The target was the universal stress protein UspA from Pseudomonadota.

Target sequence: MYRILIAVDGSTGAEHAVQHAVRLSGECPALELHVINVQEPITAWEVRRSLRDEEIQAMQMSHGGDALRSARTRLEAAGLRYVPEVLVGPVAETILEYARKQACDQVVMGTRGLGAIHGLLVGSVAMKVLHLSEMPVTLVK

Starting binder sequence: MSKLKDLDLSGAEAIVIFPPQETEDGYILKGTPADDPDNAVEVEVPKDEGYLRETLLEFFEALQ

Predicted structure:
């Protein structure tokens, strides 16, 4: 069983990462897919004073679910099984901790996230994942 | 690092970047096109977090 973690954030880059994993599934019959979104903790006091922890959690799950929607649609259309998850924490570290806990063999992600501008490809999350990862990381255009 | 700009990664849809391998004098960074894993590029960098970070940025930019 070869385990791949796809990190998505709802961006075009994340969609390309999912497409790449679909292509890999045609070449690897024993593929286990994990698709995750990581939500940053909400620390702005204006928000926290206005909302209870339950409400913040629901908001994060809703935003995470939205970020996963395109990936789920594409994977289901391809007839692929996958494990979806929304996590909360520092993005790169949470991606890698999940990959370690699930014994993932590879991380797949886009070179750009939602914050990509100017044609620059410095995705801060992608760079940090590359720096910290103990497993191969596939970057998709 | 101009050497990374000469790498045969141009035109690749995706690249696999492997964890840095520590050596006596530094690190070895390895990358391959996802569709051609035999076409590996290896770059040795000094033991210095700044050089490691800059080299990783160049792999990232070479994918462009």
């Amino acid at each position: 069983m070869y385990r791949i973690l796809i990190a998505v954030d709802g961006s075009t880059g994340a969609e390309h990462a999912v497409q790449h994993a679909v292509r890999l599934s045609g070449e690897c019959p024993a593929l286990e897919l994990h698709v995750i979104n990581v939500q940053e903790p909400i620390t702005a006091w204006e928000v926290r004073r206005s909302l209870r922890d339950e409400e913040i959690q629901a908001m994060q799950m809703s935003h995470g679910g939205d970020a996963l929607r395109s990936a789920r649609t594409r994977l289901e259309a391809a007839g692929l099984r996958y494990v979806p998850e929304v996590l909360v924490g520092p993005v790169a570290e949470t991606i890698l901790e999940y990959a370690r806990k699930q014994a993932c063999d590879q991380v797949v992600m886009g070179t750009r996230g939602l914050g990509a501008i100017h044609g620059l490809l410095v995705g801060s999350v992608a760079m940090k994942v590359l720096h910290l990862s103990e497993m191969p990381v596939t970057l998709v255009k | 690092m101009s050497k990374l700009k000469d790498l045969d990664l141009s035109g690749a849809e995706a690249i696999v970047i492997f964890p840095p391998q520590e050596t006596e004098d530094g690190y070895i960074l390895k990358g391959t096109p996802a569709d051609d894993p035999d076409n590996a590029v290896e770059v040795e960098v000094p033991k210095d977090e700044g050089y490691l970070r800059e080299t990783l940025l160049e792999f990232f930019e070479a994918l462009q």

All structures and outcomes described here were computed, and none was measured.

The first design made the binder edits Ser10Asp, Ile15Phe, Phe18Asp and Phe60Leu. Ser10 had no stable contact, Ile15 paired its backbone with target Leu139, Phe18 rested on target Pro136, and Phe60, in helix 2, lay against target Thr111, Val122 and Leu139. With these edits, affinity was predicted to stay about level, and the start remained the running best. Phe15 kept the backbone bond, Asp18 only grazed Pro136, and Leu60 exchanged Thr111 for target Leu130. Either the changes were tolerated or their effects cancelled.

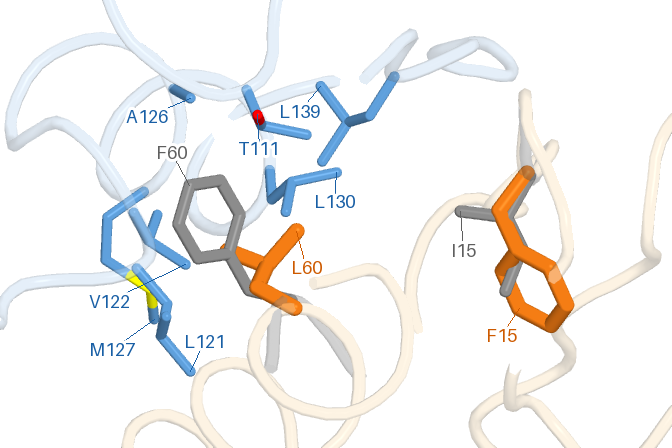
Binder edits Phe60Leu and Ile15Phe near target Val122, Leu130 and Leu139, with old side chains gray, new ones orange and target residues blue. Dashes in these pictures mark polar contacts in a single prediction; the text goes by what most predictions agree on, which may be fewer bonds.

The next design combined Ala12Glu, Val16Tyr, Leu57Val and Leu63Tyr. Ala12 and Leu63 had hydrogen-bonded through their backbones to target Lys141, while Val16 touched target Thr138 and Leu57 met target Val122 and Met127. Swapped into the running best, the set impaired predicted binding. Tyr16 reached target Gln106 and Pro136, binder Phe18 lost Pro136, Val57 made no lasting contact, and Glu12 merely brushed Lys141. The tyrosine may have displaced Phe18.

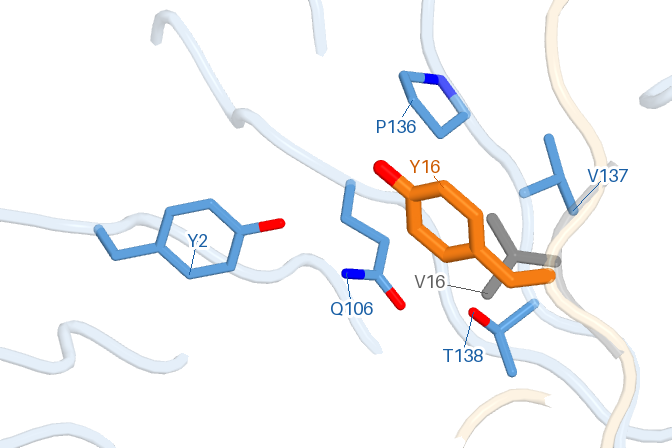
Binder edit Val16Tyr with target Gln106, Pro136 and Thr138.

Ile15Val, Ile17Gly and Arg53Ala followed. In strand 1, Ile15 and Ile17 had paired with the backbones of target Leu139 and Val137, with Ile17 also leaning on target Leu130; Arg53 hardly reached target Met127. Once the edits were introduced, the modelled interaction weakened. The backbone pairing survived, but Gly17 had no side chain to offer Leu130, and its flexibility probably loosened the strand.

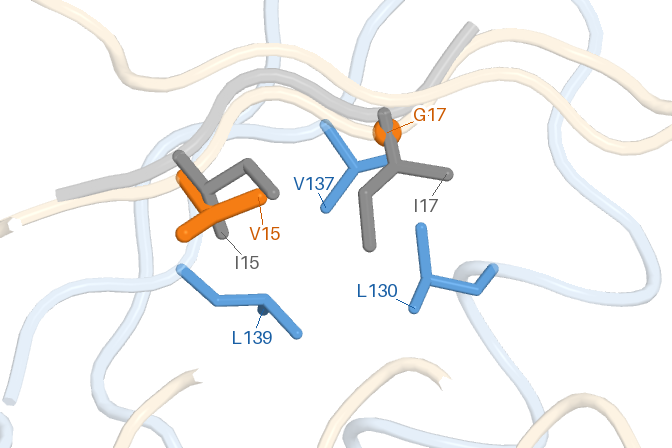
Binder edits Ile17Gly and Ile15Val with target Leu130, Val137 and Leu139.

Another design carried Glu13Gly, Ala14Gln, Ile17Met and Leu63Phe. Glu13 had formed a salt bridge with target Arg23 and, like Leu63, a backbone bond to target Lys141. Ala14 sat on target Val140, and Ile17 on target Leu130. The predicted effect on affinity was severely detrimental. The binder could not be placed reliably, so no contacts were available to explain the loss.

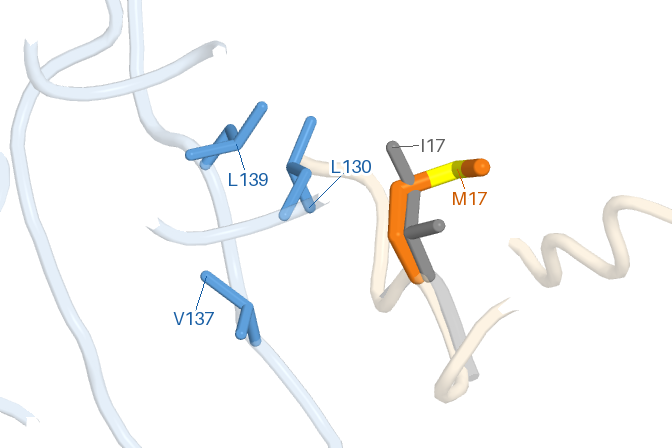
Binder edit Ile17Met with target Leu130, Val137 and Leu139.

Ala14Lys and Val16Leu changed the strand residues that lay on target Val140 and Thr138. The direction of computed binding was steeply downward, and no trustworthy pose emerged. Side chains two apart on a strand share a face, and this face may have had little room for longer ones.

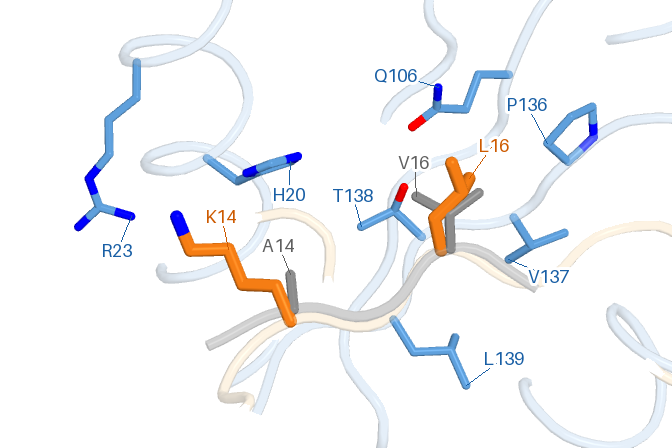
Binder edits Ala14Lys and Val16Leu with target His20, Arg23 and Thr138.

In helix 2, Leu56Gln and Leu57Lys replaced leucines that both touched target Met127, the former also meeting target Leu130 and the latter target Val122. With this pair, affinity was predicted to increase, and the design became the running best. Gln56 hydrogen-bonded to target His131, while Lys57 stayed against Met127, presumably through its aliphatic stem. Giving the histidine a polar partner was a plausible source of the gain, though neither edit was tested alone.

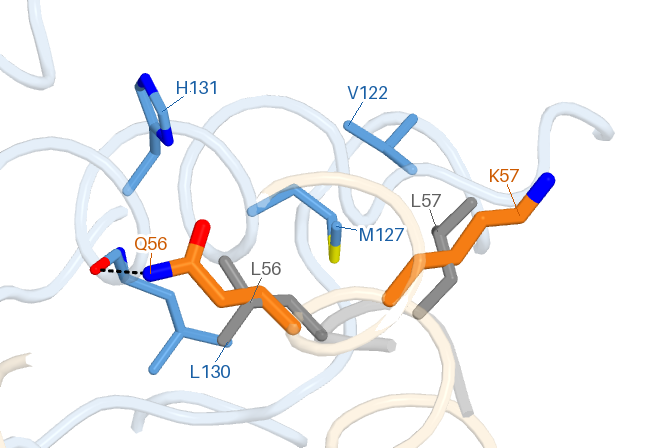
Binder edits Leu56Gln and Leu57Lys with target Val122, Met127, Leu130 and His131.

On that background came Ala12Ile and Pro19Trp. Ala12 now only skimmed target Lys141, whereas Pro19 nestled against target Glu134, Met135 and Pro136. Placed in the running best, the pair badly impaired predicted binding and left no dependable pose. Proline is compact and restrains its loop, and tryptophan may have disturbed both the fit and the loop's shape.

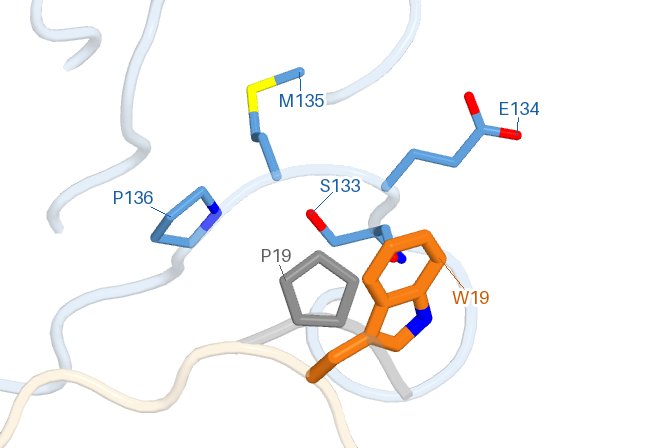
Binder edit Pro19Trp with target Glu134, Met135 and Pro136.

Ala12Asp and Pro19Tyr revisited those positions, together with Lys57Asp and Gln64Tyr. Lys57 had lain on target Met127, and Gln64 had lightly touched target Thr111 and Lys141. Once these were in, the modelled interaction weakened greatly, and the binder's placement became uncertain. Loss of the proline was again a suspect, although position 12 had also changed both times.

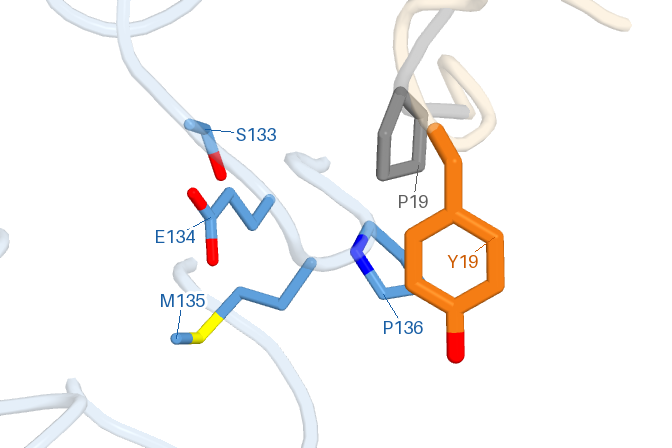
Binder edit Pro19Tyr with target Glu134, Met135 and Pro136.

Arg53Ala, Lys57Trp, Phe60Gln and Leu63Pro all fell in helix 2. In the running best, Arg53 hydrogen-bonded to target His131, Lys57 touched target Met127, Phe60 covered target Thr111, Gly123, Ala126 and Met127, and Leu63 met target Thr111, Leu139 and Lys141. The expected effect on affinity was detrimental. The binder shifted, Trp57 just reached target Ser124, and the other edited residues lost steady contact. A new salt bridge from binder Asp8 to target Lys141 did not compensate. A polar residue at 60 and a helix-breaking proline probably undid the helix's hydrophobic face.

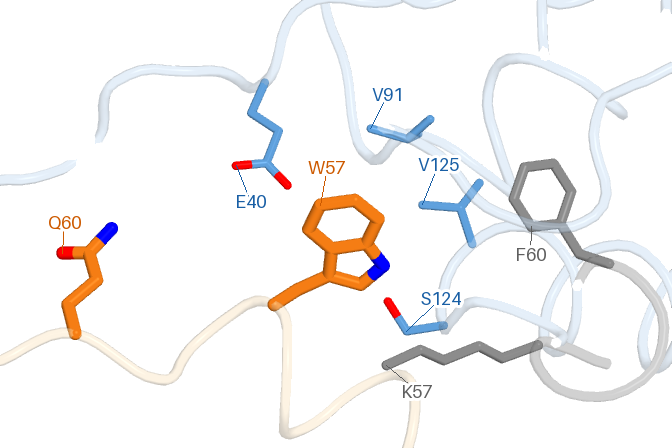
Binder edits Phe60Gln and Lys57Trp with target Ser124 and Val125, the old binder laid onto the new pose.

The following design made Glu13Leu, Ile15Leu, Arg53Leu and Phe60Leu. Glu13 and Ile15 had paired with the target backbone at Lys141 and Leu139, Arg53 had bonded to target His131, and Phe60 had covered the patch around target Ala126. Predicted binding moved upward, and all four edits were carried forward. The backbone pairing held, Leu53 rested on His131 without the hydrogen bond, and Leu60 lay against target Val122, Ala126, Met127 and Leu139. Better hydrophobic fit was a reasonable explanation, but Phe60Leu had also appeared in the neutral first design, and no single edit could be credited.

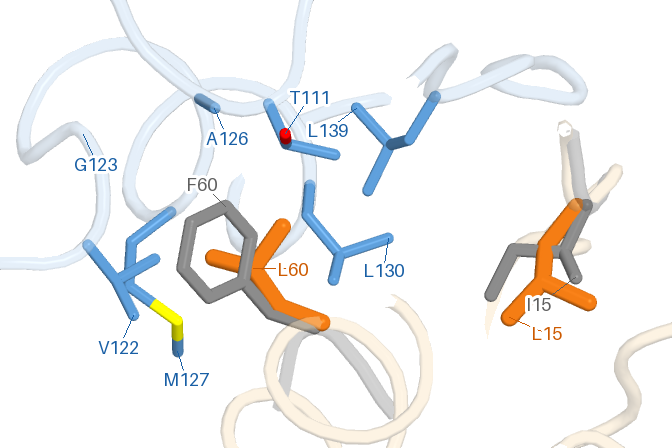
Binder edits Phe60Leu and Ile15Leu with target Val122, Ala126, Met127 and Leu139.

Next were Thr32Tyr, Leu60Val and Leu63Phe. Thr32, in strand 2, had no stable contact, Leu60 occupied the patch just described, and Leu63 touched target Thr111 and Leu139 while bonding to target Lys141. With these edits, affinity was expected to rise, and this became the running best. Tyr32 still made no stable contact, Val60 kept target Val122 and Leu139, and Phe63 lay on Leu139 and Lys141, retaining its backbone bond. The backbones of binder Ser10 and Ala12 also gained bonds to Lys141. A smaller residue at 60 may have made room for the ring one helical turn away; Leu63Phe had earlier fared poorly alongside Phe60 and other edits.

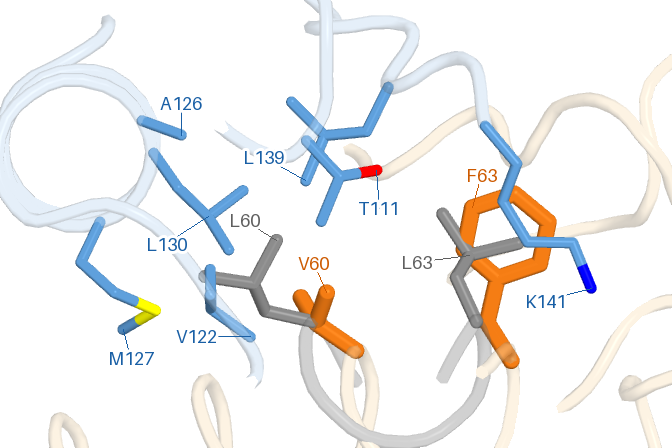
Binder edits Leu60Val and Leu63Phe with target Val122, Leu139 and Lys141.

Ala14Gly, Ile17His, Phe63Tyr and Gln64Tyr were then tried. Ala14 had touched target Val140, Ile17 target Leu130, Phe63 target Leu139 and Lys141, and Gln64 target Leu121 and Lys141. Swapped into the running best, they sharply impaired computed binding. Gly14 scarcely reached Val140, and Tyr63 kept only its backbone bond, though Tyr64 gained a hydrogen bond to target Thr111. His17 sat against Leu130 and Leu139, where burying a polar ring was probably costly.

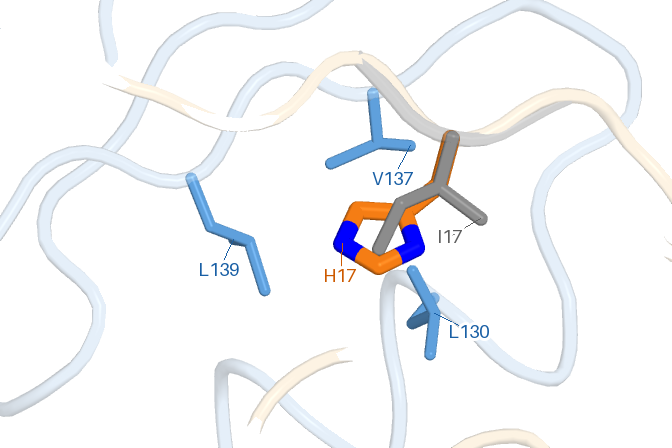
Binder edit Ile17His with target Leu130, Val137 and Leu139.

A further design combined Leu9Ala, Ala12Leu, Ala14Val and Gln64Arg. Leu9 had grazed target Lys141, Ala12 had bonded to it, and Gln64 had lain against it and target Leu121; Ala14 sat on target Val140. Once the edits were made, the predicted interaction became much weaker. Leu12 and Val14 both met Val140 and reached target His16 and His20, respectively, but the pose moved, binder Ser10 and Leu12 lacked the bonds to Lys141, and binder Val16 left target Thr138. Extra bulk may have levered the strand out of place.

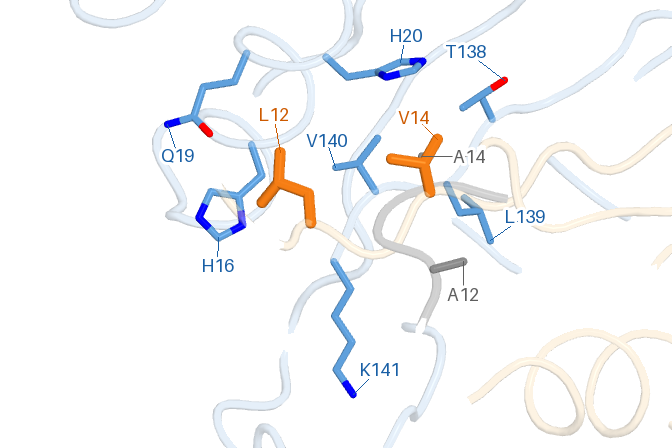
Binder edits Ala14Val and Ala12Leu with target His16, His20 and Val140.

Leu13Tyr, Val16Phe and Leu53Ser altered residues that had, respectively, paired with target Lys141, rested on target Thr138 and touched target His131. The computed effect on affinity was strongly detrimental. In a shifted pose, Tyr13 met target Val140 but lost the backbone pairing, Phe16 made only glancing contacts, and binder Ser53 and Glu49 both came away from His131. The rings perhaps could not fit with the strand in its former position.

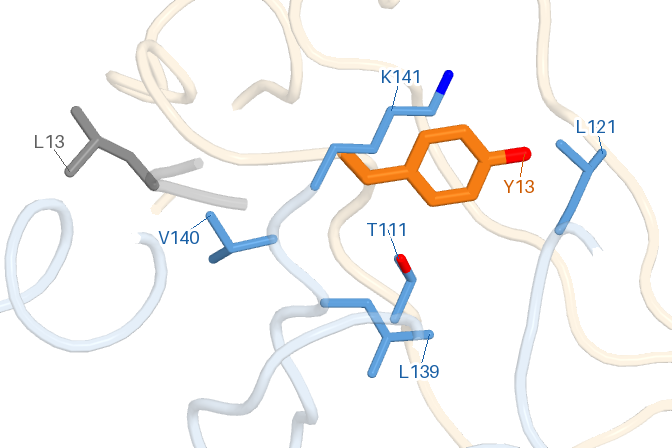
Binder edit Leu13Tyr with target Leu139, Val140 and Lys141, the old binder laid onto the new pose.

Leu13Trp was then paired with Ile17Val. The old residues had bonded to the backbones of target Lys141 and Val137, with Ile17 also against target Leu130. Predicted binding went sharply downward. Those contacts all persisted, so they did not explain the drop, but the binder shifted and its Glu49, Gln56 and Lys57 lost their packing against target His131, Leu130 and Met127. Changes in and beside the strand seemed able to unseat the helix.

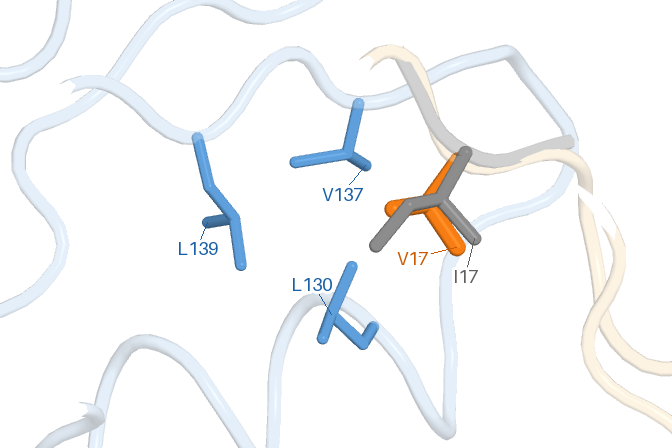
Binder edit Ile17Val with target Leu130, Val137 and Leu139.

Another design brought Leu13Phe, Leu15Gly and Phe18Ile. The leucines had paired with target Lys141 and Leu139, and Phe18 had covered target Pro136. With these edits, affinity was predicted to fall a long way, and no reliable complex was obtained. Glycine may have destabilized the pairing strand, though an aromatic residue at 13 had once more accompanied a large loss.

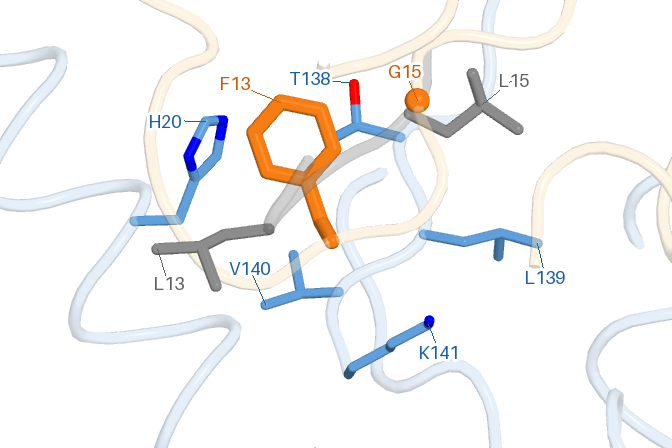
Binder edits Leu13Phe and Leu15Gly with target Leu139, Val140 and Lys141.

Leu13Val and Val16Ala shortened the residue paired with target Lys141 and the one resting on target Thr138. Put into the running best, they impaired modelled binding. Val13 retained its backbone bond, but Ala16 only brushed target Val137 and Thr138, suggesting that alanine was too small to fill the valine's place.

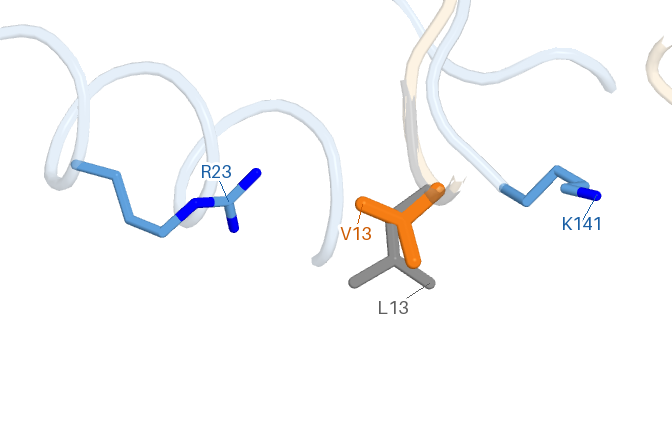
Binder edit Leu13Val with target Arg23 and Lys141.

Ser10Tyr and Pro19Leu replaced the serine whose backbone bonded to target Lys141 and the proline against target Glu134, Met135 and Pro136. Once both were introduced, the predicted interaction weakened drastically, leaving no credible pose. As with tryptophan and tyrosine at 19, this pointed to a need for proline's shape, although that position was never edited alone.

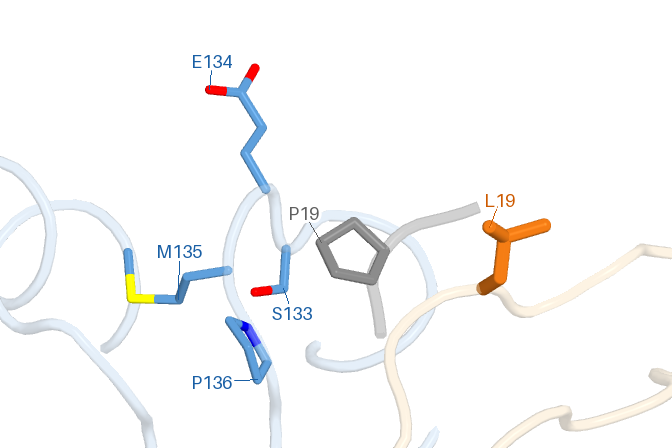
Binder edit Pro19Leu with target Glu134, Met135 and Pro136.

The best design overall was the one that added Thr32Tyr, Leu60Val and Leu63Phe. Relative to the start it carried Glu13Leu, Ile15Leu, Thr32Tyr, Arg53Leu, Leu56Gln, Leu57Lys, Phe60Val and Leu63Phe. It was predicted to bind far better, with a confidently modelled interface.

Final binder sequence: MSKLKDLDLSGALALVIFPPQETEDGYILKGYPADDPDNAVEVEVPKDEGYLLETQKEFVEAFQ

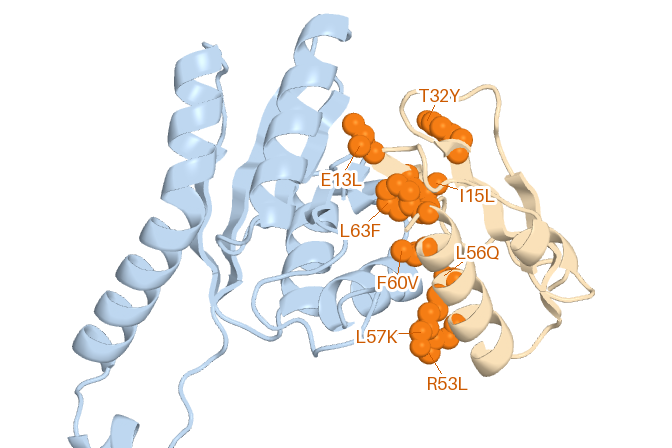
The whole final complex, with the target pale blue, the binder pale orange and side chains that differ from the start as orange spheres.

The predictions favored a binder whose residues 13, 15 and 17 paired, backbone to backbone, with target Lys141, Leu139 and Val137, while the backbones of 10, 12 and 63 also engaged Lys141. Side-chain preferences were inferences from grouped edits. They pointed to leucine at 13 and 15, alanine at 12 and 14, valine at 16 against target Thr138, isoleucine at 17 against target Leu130, and proline at 19 against the target loop from Glu134 to Pro136.

On helix 2, the predictions favored leucine at 53 and a hydrogen-bonding glutamine at 56 beside target His131, lysine at 57 along target Met127, a modest aliphatic residue at 60 on target Val122 and Leu139, and phenylalanine at 63 over target Leu139 and Lys141. They argued against larger residues at 12 or 14, aromatics at 13 or 16, glycine in the strand, a polar residue at 60, proline or tyrosine at 63, and replacing the binder's Val16, Ile17 or Pro19.